A phenylalanine in a loop, next to a run of beta strand, marks the binding site on this target, an AGAP009270-PA-like protein from Anopheles. The starting design, a 63-residue minibinder, meets the site with a helix and a strand of its own.

Target sequence: MSLCLRNVRVTVPTAVRKGDSAQLFCYYELEDKERLYSIKWYKGKREFYRYTPQENPSMKVFNLDVERTLSNQSHVVIKAHETNVSGKYSCEVSADAPSFHTMIVSGDMEVIGKRFHRKLLRLASSSR

Starting binder: MRITVRVELGKGSQEEHLRRAREHRDALLKALREAGFVILRVYIRPLAPDYSGVEITVEVEDN

Modelled complex:
Amino acid sequence: MSLCLRNVRVTVPTAVRKGDSAQLFCYYELEDKERLYSIKWYKGKREFYRYTPQENPSMKVFNLDVERTLSNQSHVVIKAHETNVSGKYSCEVSADAPSFHTMIVSGDMEVIGKRFHRKLLRLASSSR
Amino acid sequence: MRITVRVELGKGSQEEHLRRAREHRDALLKALREAGFVILRVYIRPLAPDYSGVEITVEVEDN
């Protein structure tokens, strides 16, 4: 079986501070004659970013606060406004017709708030 | 684990068949995600030279 994609991997930041941006990378290699059909990013089950180079517009964003000017076919940049941005992030890479050979790879990201610091100080003072 | 679905795409050009095949693939992936499967790979294979019928194969993560 001749397949179009290989070496598909993601880099997803394990932890991001609330209020910071997160950069999620999707790496892939296409066989010589193959073209990219689409890149899709999901948080859990929900697609939030789609890049389809042969469409106009090529970039669509659905839910998360994506920094469009910093995002492309290799990575997506999102603003981590709230801890509910935490979750499982998946990259779906599809090669072009006719097979639309597709691979999905995932990583987990946690958005960390500042309240943890205050709790640690209180525990230290009570423990002696 | 592999899940294989065969679909007849009706009458139309090969281009129209490929579009319908992709739409069926997208619907299948959505359904499998809703059911809790973790999808690893998908591809389409023709059952006829004009793609009037296709086979969609989905590889999902074992437990």

Every structure and binding outcome here is computed rather than measured. Each variant is built on the best design so far, called the reference, and compared with it.

## Position 39

Tighter or looser predicted binding after I39P? Tighter. Ile39, in a binder loop, rests against the target's Ile104, which proline only grazes. Elsewhere, the binder's Arg22 trades a hydrogen bond to target Tyr37 for a salt bridge with Asp96, and its Arg25 is no longer near the target's like-charged Lys40. Proline may stiffen the loop in a way that seats the helix better. This variant becomes the reference.

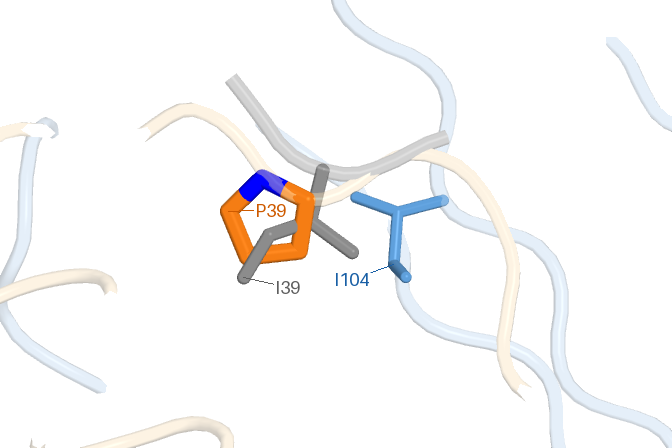
I39P beside target Ile104, with the old side chain gray, the new one orange and target residues blue. The close-ups each come from a single predicted structure, whose polar contacts are dashed; the text follows the consensus of the predictions, so the two can differ.

## Positions 22 and 29

Up, down, or flat: modelled binding after R22F with L29F? Far down. In the binder's helix, Arg22 lies against target Tyr37 and Phe100 and pairs with Asp96, while Leu29 skims target Glu92. The variant cannot be placed reliably. Phenylalanine cannot form the salt bridge, but either substitution could be responsible, and neither is kept.

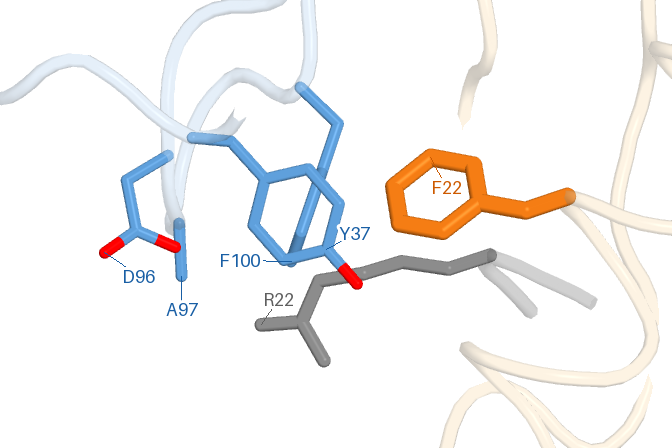
R22F with target Tyr37, Asp96, Ala97 and Phe100.

## Position 40

Would L40D be expected to strengthen the binder's grip? No, it weakens it greatly. Leucine and aspartate at this strand position make the same backbone hydrogen bond to target Ile104, so the contacts do not explain the loss. Aspartate's charge or poor fit to strands may matter. Leucine stays.

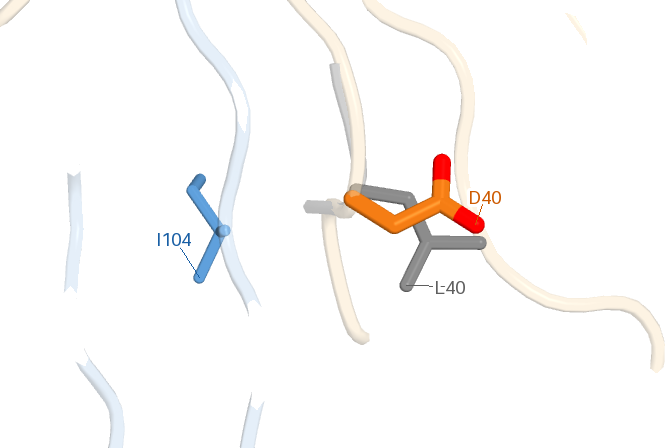
L40D beside target Ile104.

## Positions 39 and 43

Tighter or looser computed binding after P39V with Y43K? Much looser. Valine restores the binder loop's packing against target Ile104, and lysine in the strand meets target His101 as tyrosine does. Losing proline's rigidity or tyrosine's broad ring could be costly, though the contacts show no clear cause. Both substitutions are dropped.

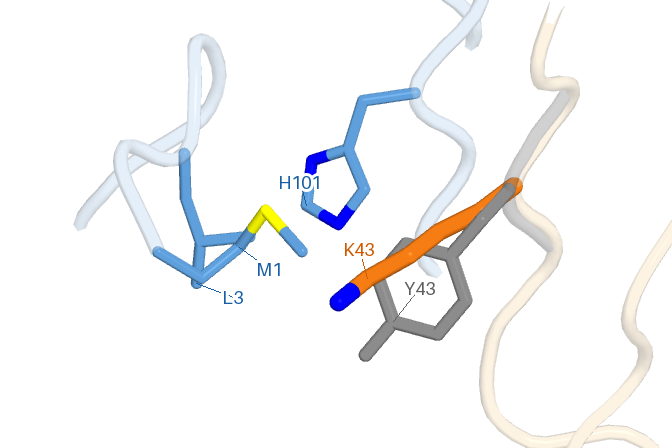
Y43K with target Met1, Leu3 and His101.

## Position 51

Does predicted binding go up, go down or stay flat after Y51P? Down. The binder's loop residue Tyr51 hydrogen-bonds to the backbone of target Pro98 and leans on Phe100. Proline makes no lasting contact, probably because it lacks both the reach and the hydroxyl. Tyrosine remains.

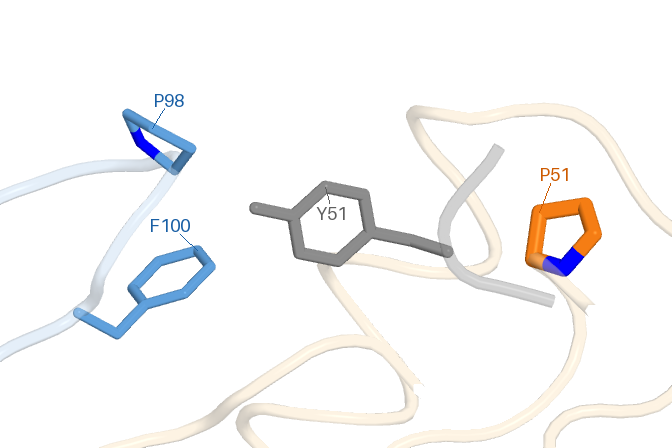
Y51P with target Pro98 and Phe100.

## Positions 39 and 41

Would P39E with R41I strengthen the modelled grip? No, it weakens it. Glutamate in the binder's loop reaches target Val105 and Ser106, and isoleucine in the strand keeps arginine's contact with target Met103. However, the binder's Asp26 and Arg33 lose their salt bridges to target Lys40 and Glu92, which may outweigh the gains. The reference stands.

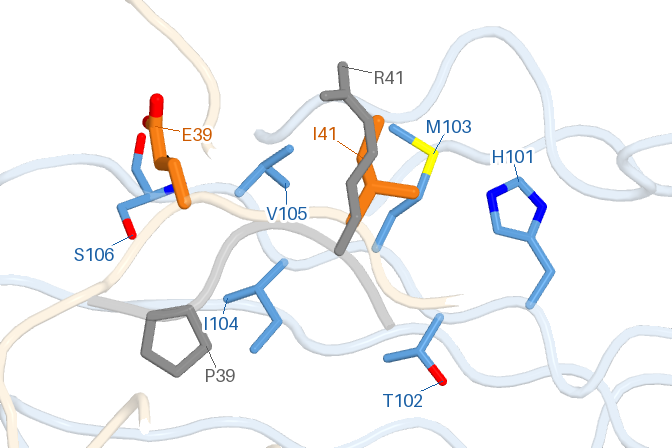
R41I and P39E along the target stretch from His101 to Ser106.

## Position 26

Is binding predicted to be tighter or looser after D26V? Neither, really. The binder's helix residue Asp26 pairs with target Lys40 but also sits near the negative Glu92. Valine hardly reaches that lysine, and removing an attraction and a repulsion together may roughly cancel out. Aspartate is retained.

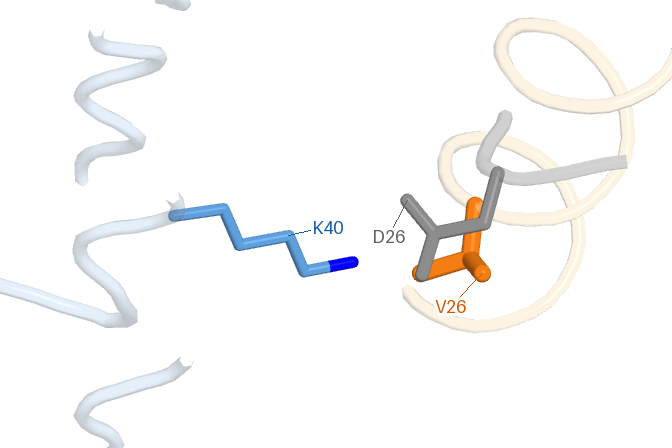
D26V beside target Lys40.

## Positions 33 and 42

Up, down, or flat: computed binding after R33N with V42S? Down. The binder's helix residue Arg33 engages target Tyr42 and Glu92, whereas the shorter, neutral asparagine contacts target Lys45. In the strand, serine keeps valine's backbone hydrogen bond to target Thr102 but loses its packing. Either loss could contribute, and neither substitution carries forward.

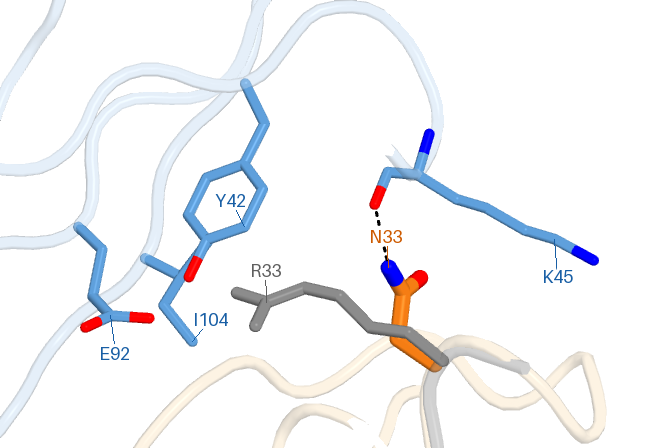
R33N with target Tyr42, Lys45, Glu92 and Ile104.

## Position 22

Would R22E strengthen the predicted hold on the target? No, it weakens it sharply, leaving no dependable bound arrangement. This helix arginine lies against target Tyr37 and Phe100 while pairing with Asp96. Glutamate would offer those rings less surface and probably repel the aspartate. Arginine stays.

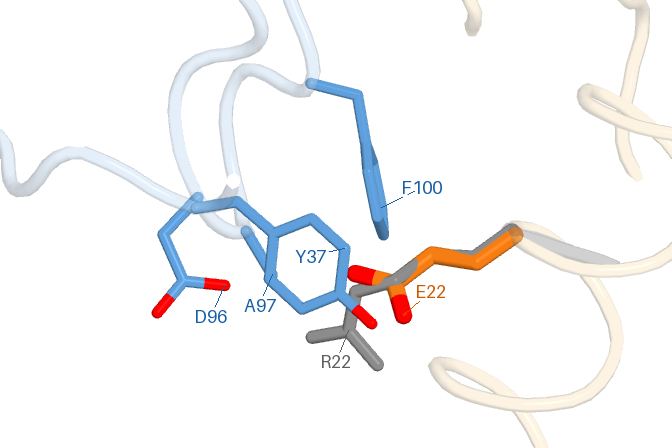
R22E laid onto the reference's pose, with target Tyr37, Asp96, Ala97 and Phe100.

## Position 25

Tighter or looser modelled binding after R25D? Much looser. From the binder's helix, Arg25 hydrogen-bonds to target Thr102, which aspartate scarcely meets. The new side chain seems too short to span the gap, and its reversed charge may add to the cost. It is not adopted.

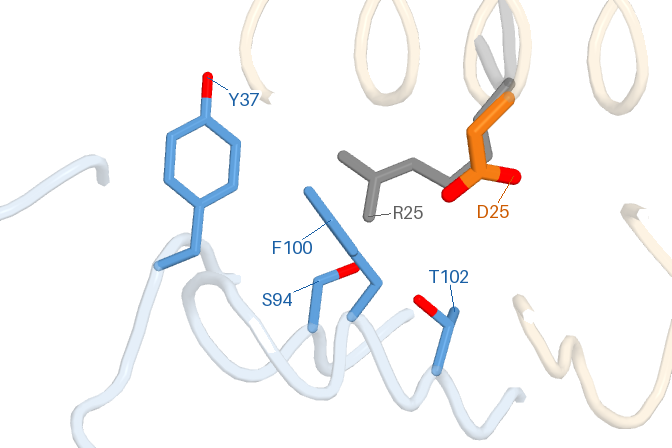
R25D with target Tyr37, Ser94, Phe100 and Thr102.

## Positions 41 and 44

Up, down, or flat: predicted binding after R41L with I44M? Steeply down. On the binder's strand, leucine contacts target His101 where arginine meets Met103, and methionine keeps isoleucine's contact with target Phe100. The binder's Tyr43 shifts from target His101 to Met1. These modest rearrangements do not explain so large a fall. The reference is unchanged.

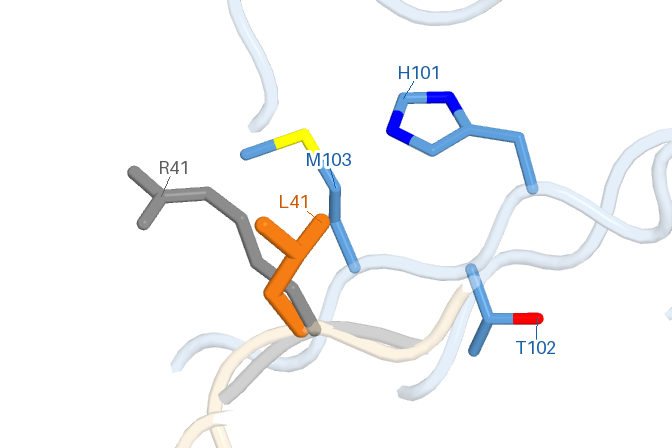
R41L with target His101, Thr102 and Met103.

## Positions 36 and 41

Would G36D with R41Q strengthen the computed grip? Yes, predicted binding improves. In the binder's loop, Gly36 has no stable partner, whereas aspartate forms a salt bridge with target Lys45. In the strand, glutamine preserves the contact with target Met103 and adds packing and a hydrogen bond to His101. Both look useful, but their effects cannot be separated. The pair enters the reference.

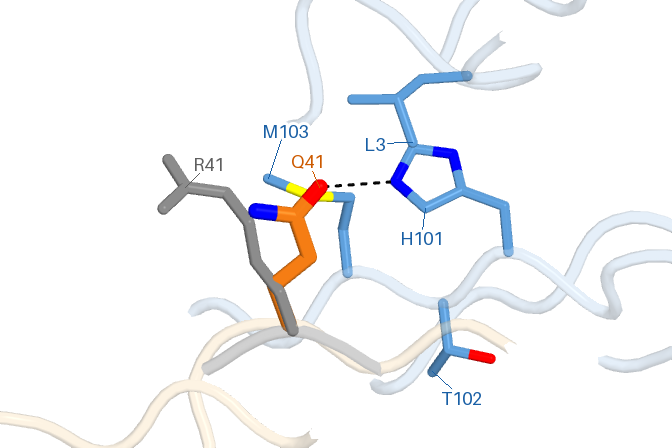
R41Q with target Leu3, His101, Thr102 and Met103.

## Position 29

Is tighter or looser binding expected after L29S? Looser. Both side chains only brush the target near Ile104. With serine, however, the binder's Asp26 loses its salt bridge to target Lys40, and its Arg33 loses its bonds to target Tyr42 and Glu92. Leucine sits between these two along the helix and may help position them, and it stays.

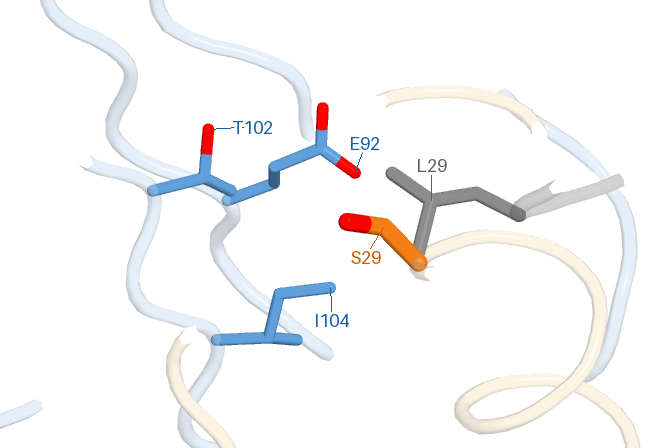
L29S with target Glu92, Thr102 and Ile104.

## Position 44

Up, down, or flat: modelled binding after I44H? Flat. The binder's strand residue Ile44 touches target Ser99 and Phe100, with a backbone hydrogen bond to the serine. Histidine keeps only the phenylalanine contact, suggesting that its ring packs well enough to compensate. The reference keeps isoleucine.

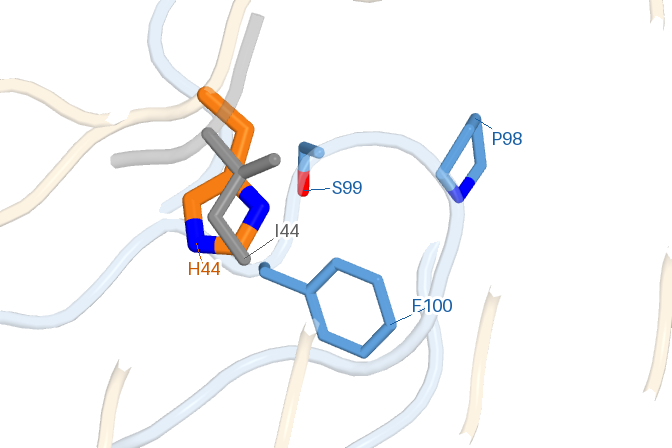
I44H with target Pro98, Ser99 and Phe100.

## Position 18

Would L18Y be predicted to strengthen the binder's grip? Yes, it strengthens it. Leucine at this helix position rests on target Pro98, while tyrosine lies against target Ala97 and Phe100. The binder's Tyr43 also gains contact with target Leu3. A broad aromatic ring plausibly covers the target's loop better, and the substitution is carried forward.

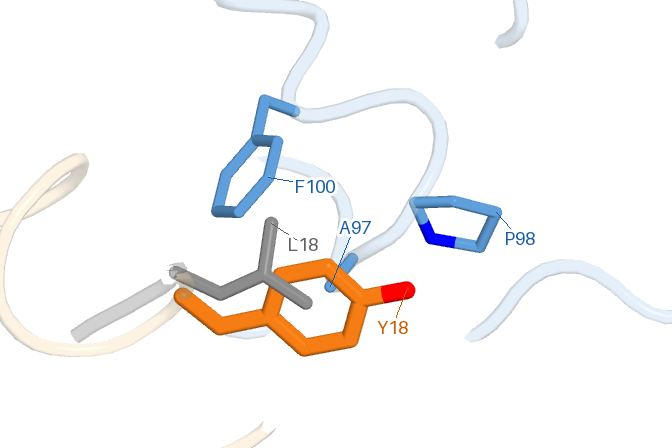
L18Y with target Ala97, Pro98 and Phe100.

## Positions 25 and 33

Tighter or looser predicted binding after R25V with R33H? Far looser. Both substitutions shorten arginines on the binder's helix. Valine loses the hydrogen bond to target Thr102. Histidine still touches target Tyr42 but gives up the hydrogen bond to it and the salt bridge with Glu92. Reach and charge probably matter, though the shares are unknown. Both arginines remain.

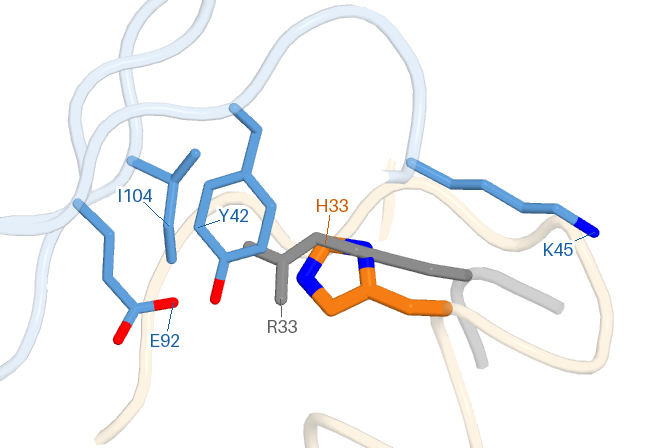
R33H with target Tyr42, Lys45, Glu92 and Ile104.

## Positions 29 and 44

Does computed binding go up, go down or stay flat after L29Y with I44L? Far down. The binder's helix residue Leu29 skims target Glu92 and Ile104, and its strand residue Ile44 meets target Phe100. The variant yields no trustworthy complex to compare. Tyrosine may crowd the interface, or leucine may suit the strand less well. Neither is kept.

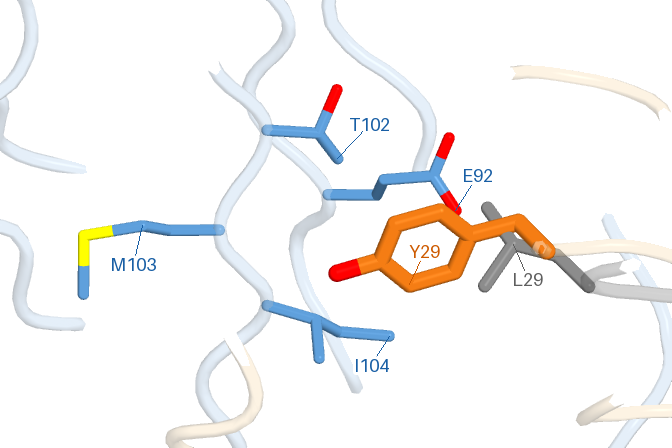
L29Y with target Glu92, Thr102, Met103 and Ile104.

## Position 40 again

Would L40Y strengthen the modelled grip? No, it stays roughly where it was. The binder's strand keeps its backbone hydrogen bond to target Ile104. Since aspartate also keeps that bond yet fares badly, this position may prefer a large, uncharged side chain. Leucine is retained.

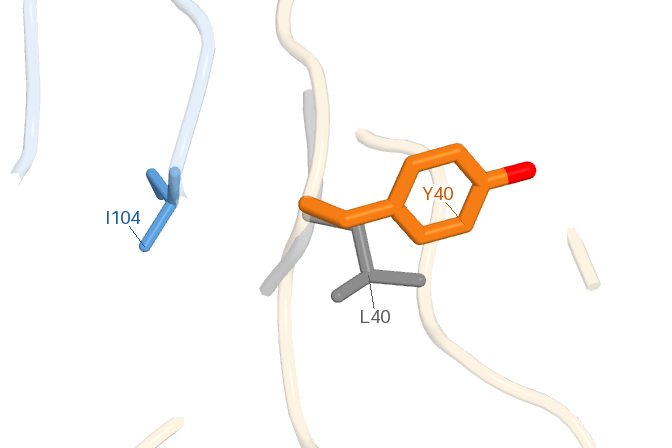
L40Y beside target Ile104.

## What the target favors

The best design combines L18Y, G36D, I39P and R41Q. It has a confidently modelled interface and far better predicted binding than the start.

Final binder: MRITVRVELGKGSQEEHYRRAREHRDALLKALREADFVPLQVYIRPLAPDYSGVEITVEVEDN

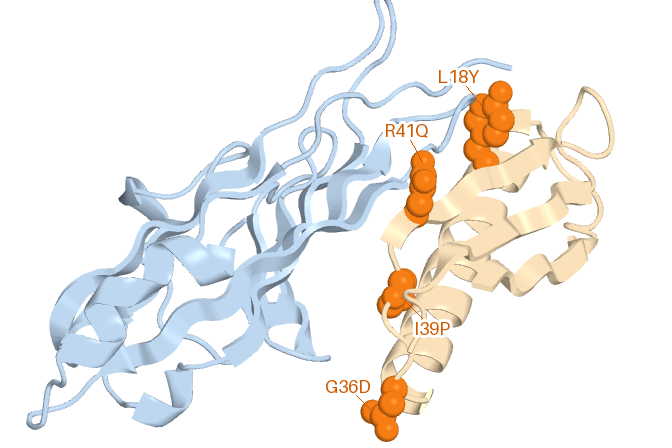
The final complex, with the target pale blue, the binder pale orange and side chains that differ from the start as orange spheres.

The predictions favor a binder that surrounds the target's Phe100, here with tyrosines at 18 and 51, Arg22, and isoleucine or histidine at 44. They also favor long, positive side chains on the helix: Arg22 for target Asp96, Arg25 for target Thr102 and, on evidence from paired substitutions, Arg33 for target Tyr42 and Glu92. The binder's Leu29 appears to support this face, while its position 26 tolerates valine.

Along the strand, binder positions 40 and 42 pair through their backbones with target Ile104 and Thr102. Proline is favored at binder position 39, and the binder's Asp36 and Gln41 are favored together, facing target Lys45 and His101. The changes to avoid in the binder are acidic residues at 22, 25 or 40, serine at 29 and proline at 51. Aromatic residues at 29 and aliphatic ones at 41 also fare poorly in the predictions, though they appear only alongside other substitutions.